# Minibinder design against an antitoxin SocA-like Panacea domain

A lone tyrosine provides the only aromatic ring in this site on the antitoxin SocA-like Panacea domain-containing protein. The site also takes in a helix near the C-terminus, where leucines and an isoleucine lie among charged residues.

Target sequence: MQIPKAKLKAMLRYFCTNTDPRFLGKTKLMKLFYFVDFTHVKKYGMPITNDTYYHLEKGPIPSAIKNLVDAVDEEPEQAILSDTIEVIKNDGQFIHRIKCLKEFTGKDKEYFSDIEFRTLQSVCERFNNYTTEAIVDASHREAPWKKTSELGQIPYTLAAEDPDCKVSKEEIELLQKII

Starting 68-residue binder: SKEEFKAAVYKVLREILELQKQADTDGSGTLTLEELVKAARIFLRLQGINSSYSDVESVVTEYLKEQQ

In silico complex, binder last:
């Protein structure tokens, strides 16, 4: 786990509170984490979760976070995130929706620096009403996905291959050393 | 002003050290003075504050002495 569990839970509550619940499934949730982490790298040189990302057909995915979310569906009584989210299966639908048990609060905000909170806010504002297909398509236009192969690990340094990145590859490498 | 620059460097140093403390691995590396200065200069630049290595190094050294 790259961040405290309480901070991860606060991020989940932020996504639930600040994006359209009709579109918040497992796949979109994984892309929201990708965009938060890689947007933070592009602007500030560091990710928020520091999870390990992999290249999948439906875009980049945070591996440890994916496993924790899947456990809620597979082993709800034992899953660490079961006190925070539910996975709702839709009859005749292809998407599993994520519902948070509580909303994001001012106490939750205390887990984030000002710049981390601004990144959360900007990503959720951008993708609030995106469908799963739309956010997946957005992730396919990202250099970190385009420059990696199926099932390959996606290093944070590839954020520097996108033109909007304010940080060099060498600077990202340096900052990764201090985490 | 000199006071504002020192405050900005201190804020960035606290953020860097908090991120290092948050690291989840048992084998986390120690940061040299040079690494702290380089990281601080990156964060300051990203906030629009250009700085020399020596100016930041001076403030970082002062900060570390105060933590004794």
């Amino acid at each position: 786990m790259q961040i405290p569990k309480a901070k991860l839970k606060a991020m989940l509550r932020y996504f639930c509170t600040n994006t359209d619940p009709r579109f918040l499934g497992k796949t979109k949730l994984m892309k929201l984490f990708y965009f938060v982490d890689f947007t933070h790298v592009k602007k500030y040189g560091m990710p928020i979760t520091n999870d390990t990302y992999y290249h999948l057909e439906k875009g980049p995915i945070p591996s440890a976070i994916k496993n924790l979310v899947d456990a809620v569906d597979e082993e709800p009584e034992q899953a660490i995130l079961s006190d925070t989210i539910e996975v709702i299966k839709n009859d005749g639908q292809f998407i599993h929706r994520i519902k948070c048990l509580k909303e994001f609060t001012g106490k939750d905000k205390e887990y984030f620096s000002d710049i981390e909170f601004r990144t959360l806010q900007s990503v959720c504002e951008r993708f609030n009403n995106y469908t799963t297909e739309a956010i997946v398509d957005a992730s396919h236009r990202e250099a970190p996905w385009k420059k990696t192969s199926e099932l390959g690990q996606i290093p944070y340094t590839l954020a520097a291959e996108d033109p909007d990145c304010k940080v060099s590859k060498e600077e990202i490498e340096l900052l990764q050393k201090i985490i | 002003s000199k006071e504002e620059f020192k405050a900005a460097v201190y804020k960035v140093l606290r953020e860097i050290l908090e991120l290092q403390k948050q690291a989840d691995t048992d084998g986390s590396g120690t940061l040299t003075l040079e690494e702290l200065v380089k990281a601080a200069r990156i964060f300051l630049r990203l906030q629009g504050i250009n700085s020399s290595y020596s100016d930041v190094e001076s403030v970082v050294t002062e900060y570390l002495k105060e933590q004794q």

All structures and binding effects here are computational predictions, with no experimental measurements behind them.

At the start, binder helix 2 lies against target Y44, M46, E171, L174 and L175, and binder R45 forms a salt bridge with target E171. Each step modifies the best design so far, and only improvements carry forward.

## 1. I42L+L46F

I42L+L46F is predicted to make a tighter binder than the start, and both replacements stay. Binder L42 keeps the isoleucine's contacts with target E171 and L175. Binder F46 still meets target Y44 and V167 but leaves K166, and its ring may suit the tyrosine. The pose also shifts, bringing binder E35 and A39 onto target L174 and taking binder Q22 off target P4 and K7.

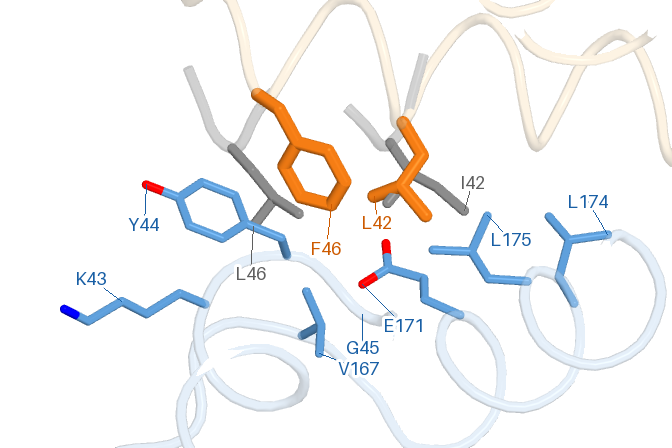
I42L+L46F near target Y44, V167, E171 and L175, with old side chains gray, new ones orange and target residues blue. These views use one predicted model apiece and draw its polar contacts as dashes; the description keeps to bonds found in a majority of the models.

## 2. L42M+F46L

With L42M+F46L, predicted binding falls far below that of the best design so far. The pair removes the ring beside target Y44 and puts a more flexible chain by target L175. No reliable pose emerges to show which matters.

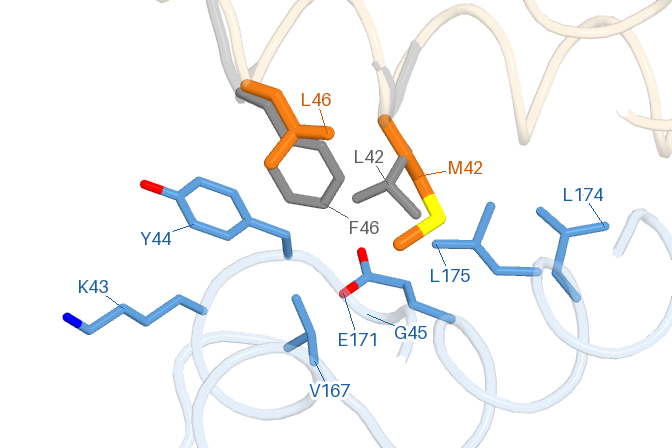
L42M+F46L overlaid on the earlier pose, near target Y44, V167, E171 and L175.

## 3. E35Q+A39P

The computed verdict on E35Q+A39P is a severely impaired binder, with no dependable pose. Both original residues touch target L174, and binder E35 pairs with target K177. Glutamine lacks the charge, and proline may disrupt helix 2.

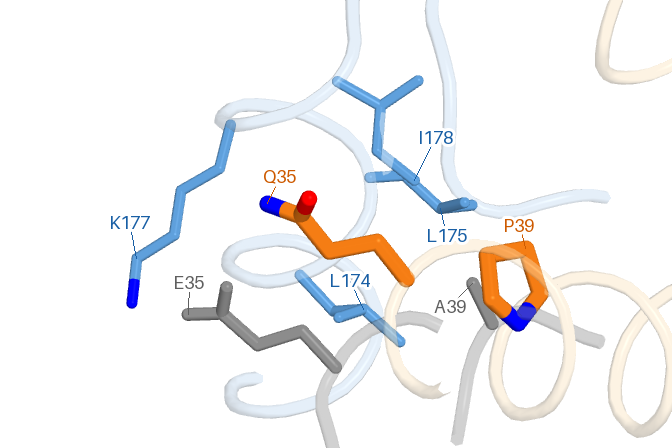
E35Q+A39P near target L174, L175, K177 and I178.

## 4. Q20N+A39V

Q20N+A39V produces about the same predicted binding as the best design so far, so neither stays. Binder N20 turns a glancing contact with target I178 into packing and a backbone hydrogen bond, while binder V39 reaches target L175 as well as L174. The extra contacts bring no evident net gain.

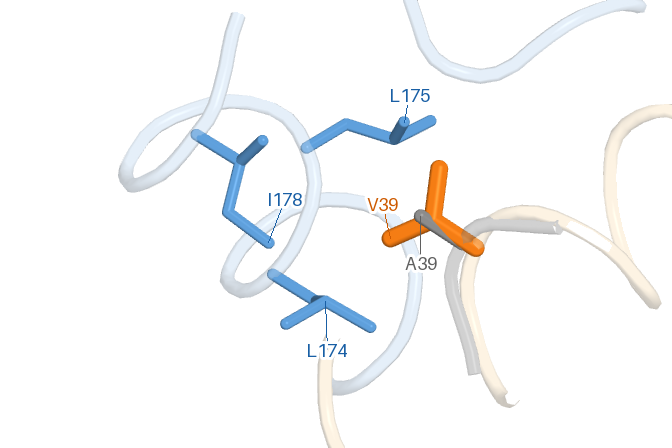
A39V beside target L174, L175 and I178.

## 5. E35I+F46K

Taken as a pair, E35I+F46K is predicted to disfavor binding strongly, and the binder's placement becomes uncertain. Isoleucine cannot form the salt bridge to target K177, and lysine brings charge where a ring meets target Y44 and V167. Either could be costly.

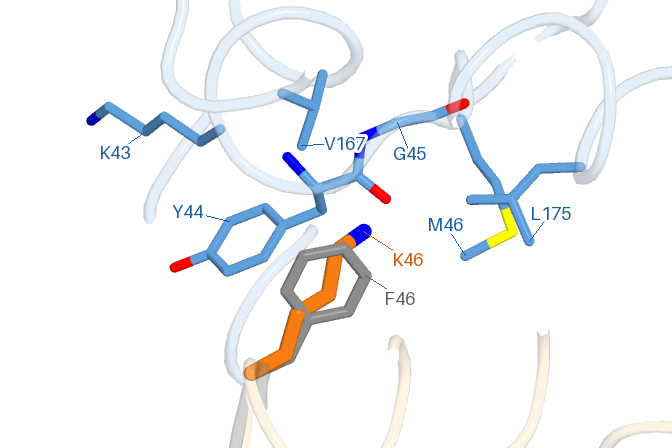
F46K overlaid on the earlier pose, near target Y44 and V167.

## 6. L19W

L19W is expected to make a much looser binder than the best design so far. On helix 1, tryptophan rests against target I178, which leucine only grazes. That contact does not explain the loss, though the ring may be too bulky.

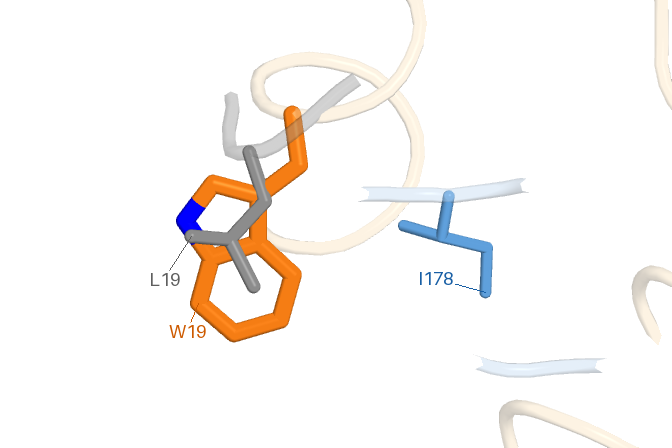
L19W beside target I178.

## 7. A39I

With A39I, predicted binding rises above that of the best design so far, and the replacement stays. Alanine reaches only target L174, whereas isoleucine spans L174, L175 and I178, probably filling a hydrophobic gap between the helices. Binder Q20, E35 and K38 also gain packing against the target helix.

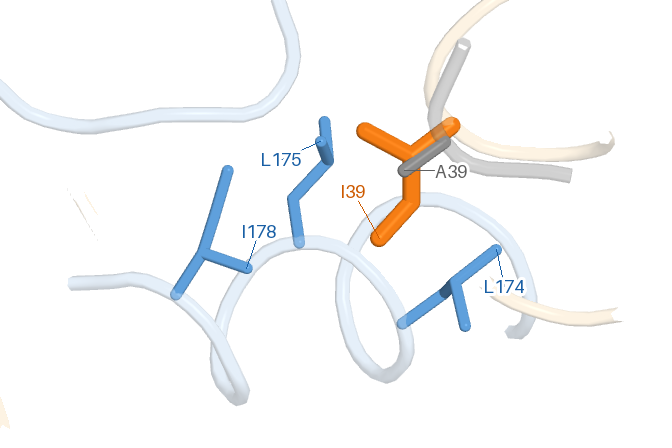
A39I beside target L174, L175 and I178.

## 8. F46M

The computed verdict on F46M is a greatly impaired binder. The new methionine keeps target Y44 but trades target V167 for target M46 and I115, while binder I16 loses target I178. This single replacement suggests that a flexible hydrophobic chain cannot stand in for the flat ring.

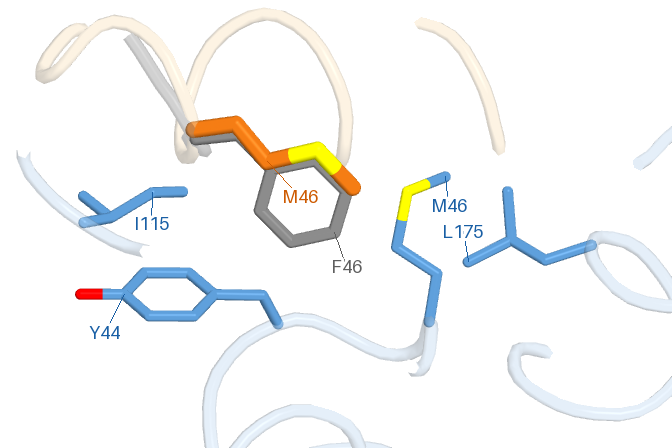
F46M near target Y44, M46 and I115, with the old binder overlaid on the new pose.

## 9. L19Q+E35Q

L19Q+E35Q produces looser predicted binding than the best design so far. Binder Q19 still touches target I178, and binder Q35 still touches target L174 and K177, but the salt bridge disappears. The cost may come from that loss or from placing a polar amide against isoleucine.

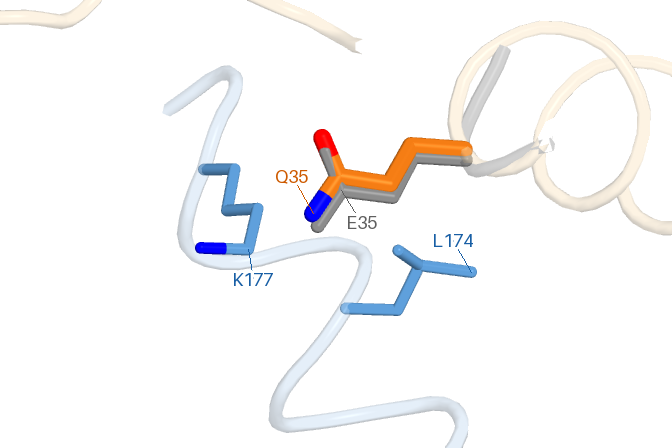
E35Q beside target L174 and K177.

## 10. E35Y+F43Y

Taken together, E35Y+F43Y is predicted to weaken binding sharply, leaving no trustworthy pose. Binder position 35 again loses the charge that complements target K177. Binder F43, which lies against target M46, L175 and I178, gains a hydroxyl that may be hard to bury.

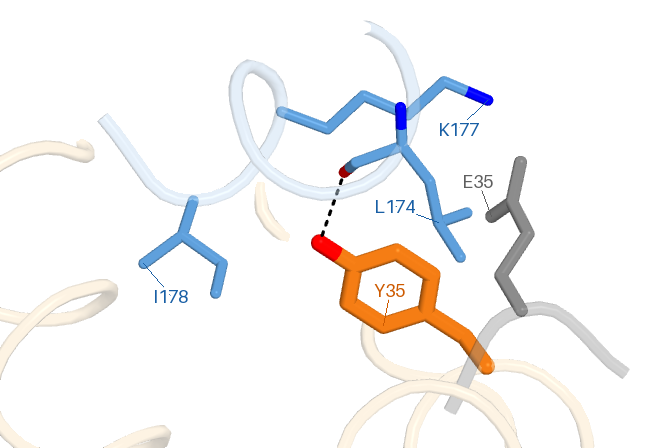
E35Y near target L174, K177 and I178.

## 11. I39T

I39T is expected to make a looser binder than the best design so far. Smaller and more polar, threonine only brushes target L174, L175 and I178, where isoleucine sits snugly. Binder I16, L19 and Q20 also lose target I178, suggesting that position 39 helps seat helix 1.

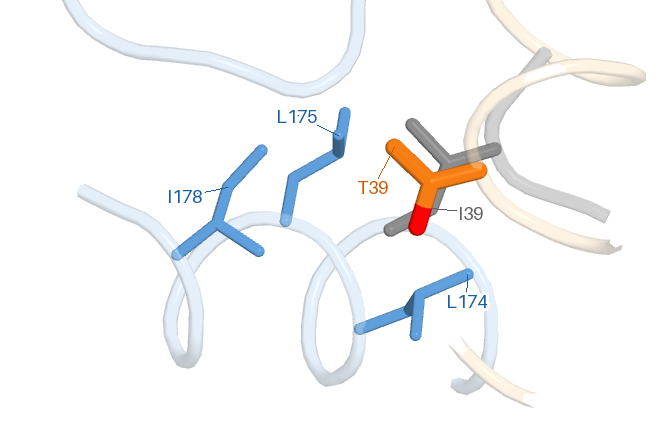
I39T beside target L174, L175 and I178.

## 12. L19M+L42R

With L19M+L42R, modelled binding ranks far below that of the best design so far, and the pose is unresolved. Binder L19 originally meets target I178, and binder L42 meets target E171 and L175. Arginine could in principle pair with the glutamate, but may fit poorly beside the leucine. The methionine's share is unknown.

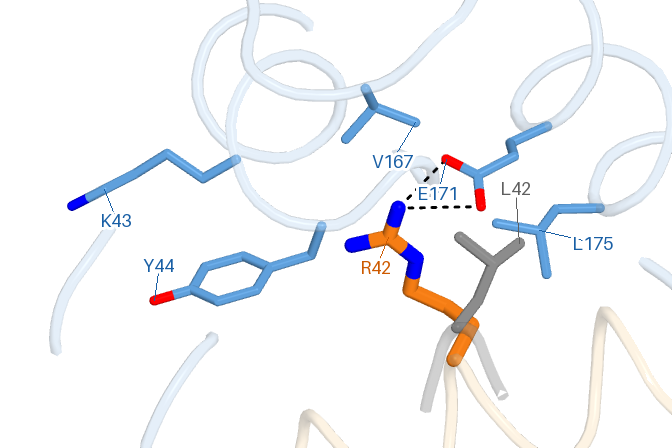
L42R near target Y44, V167, E171 and L175.

## 13. L19I+T25K

The computed verdict on L19I+T25K is an improved binder, and both replacements stay. Binder I19 keeps target I178 and adds target M46. In the binder loop, where threonine has no lasting contact, K25 lies against target I179 and hydrogen-bonds to its backbone. Lysine's reach may help, but neither replacement is tested alone.

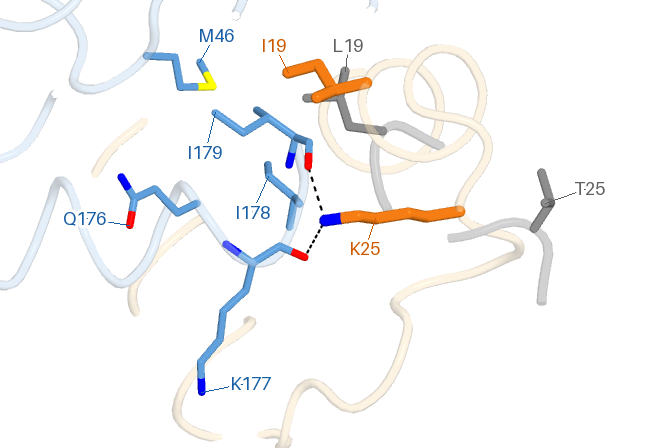
L19I+T25K near target M46, I178 and I179.

## 14. I19M+F46I

I19M+F46I produces much looser predicted binding than the best design so far. Binder M19 keeps target I178 but loses target M46, and binder I46 keeps target Y44 but loses V167. Binder K25 also loses its hydrogen bond. Both replacements are hydrophobic, so shape probably matters.

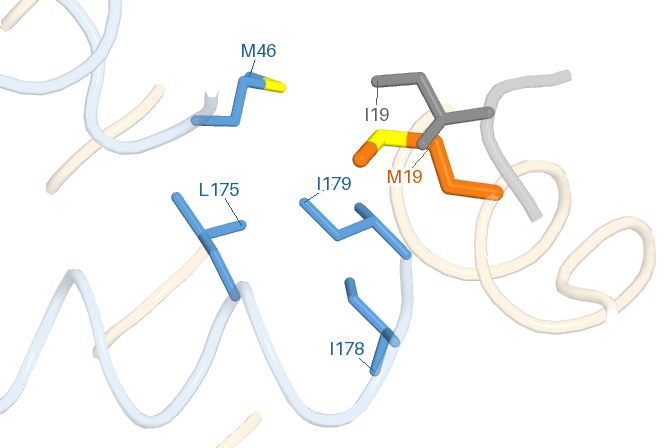
I19M near target M46, I178 and I179.

## 15. A23S+Y63W

Taken as a pair, A23S+Y63W appears binding-neutral in the predictions and is not kept. Binder S23 retains alanine's contact with target I179 and adds a hydrogen bond to the backbone of target I178. Position 63, on binder helix 3, has no consistent target contact with either ring.

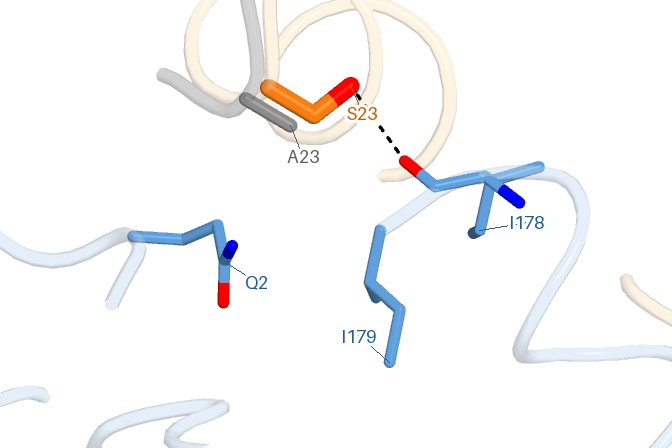
A23S near target Q2, I178 and I179.

## 16. K21R+S58I

K21R+S58I is predicted to make the binder neither tighter nor looser than the best design so far. These positions, on binder helices 1 and 3, make no sustained target contact before or after, which fits the result.

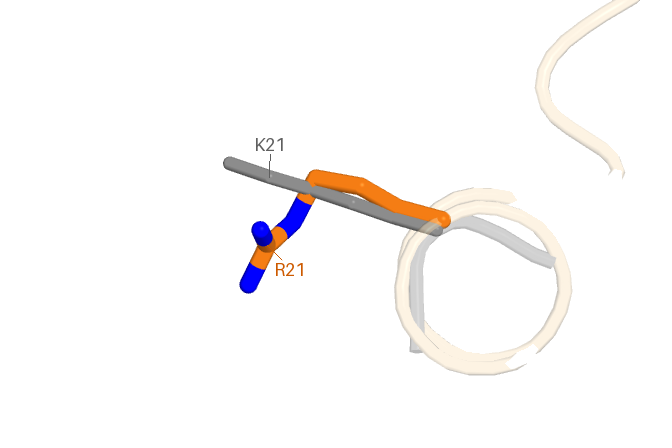
K21R, with no target residue close enough to draw.

## 17. I39L+F46L

With I39L+F46L, predicted binding ranks below that of the best design so far. Binder L39 keeps target L174 and L175 but misses I178, and binder L46 keeps target Y44 but misses V167. A new salt bridge from binder K38 to target E170 apparently cannot offset the lost packing.

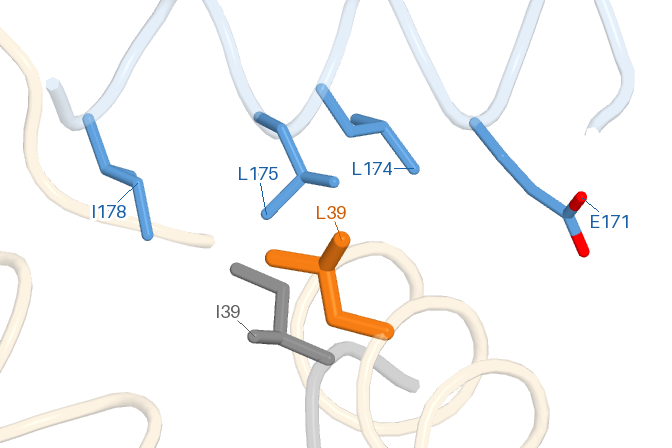
I39L near target L174, L175 and I178.

## 18. A23S+N50P

The computed verdict on A23S+N50P is an equivalent binder, so neither stays. Binder S23 again touches target I179 and bonds to the backbone of target I178, without clear benefit. Binder loop position 50 has no regular target contact as asparagine or proline.

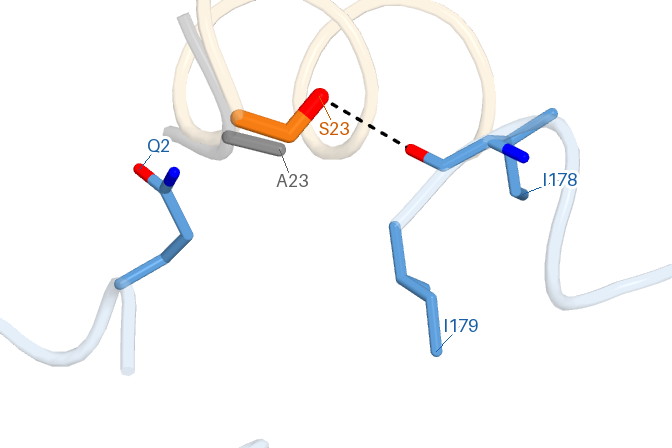
A23S beside target Q2, I178 and I179.

## The best design and what the target wants

The best design overall carries L19I+T25K+A39I+I42L+L46F. It is predicted to bind far better than the start, with a confidently modelled interface.

Final sequence: SKEEFKAAVYKVLREILEIQKQADKDGSGTLTLEELVKIARLFLRFQGINSSYSDVESVVTEYLKEQQ

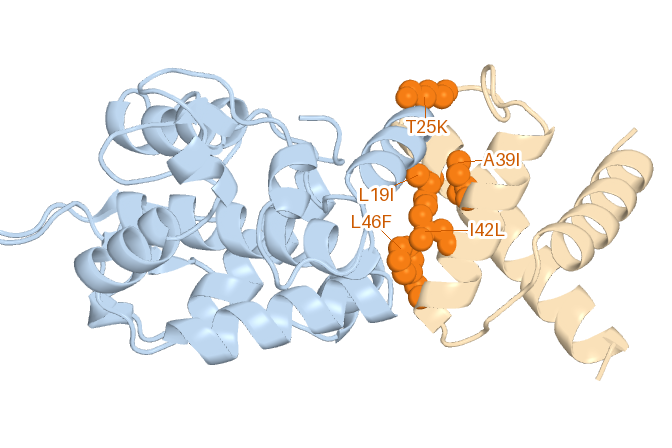
The final complex, with the target pale blue, the binder pale orange and side chains that differ from the start as orange spheres.

The predictions favor a closely fitted hydrophobic face on binder helix 2. The clearest preferences are isoleucine at 39, spanning target L174, L175 and I178, and phenylalanine at 46, against target Y44 and V167. Between them, binder L42 and F43 cover target L175. On binder helix 1 and the following loop, I19 and K25 are favored as a pair, reaching target M46, I178 and I179. Salt bridges flank the core, joining binder E35 to target K177 and binder R45 to target E171, although R45 is never varied.

The predictions disfavor tryptophan at binder position 19, threonine at 39 and methionine at 46. Paired replacements also caution against proline at 39, positive charge at 42 or 46, tyrosine at 43 and removing the charge at 35. Extra hydrogen bonds to the backbone of target I178 bring no clear predicted gain.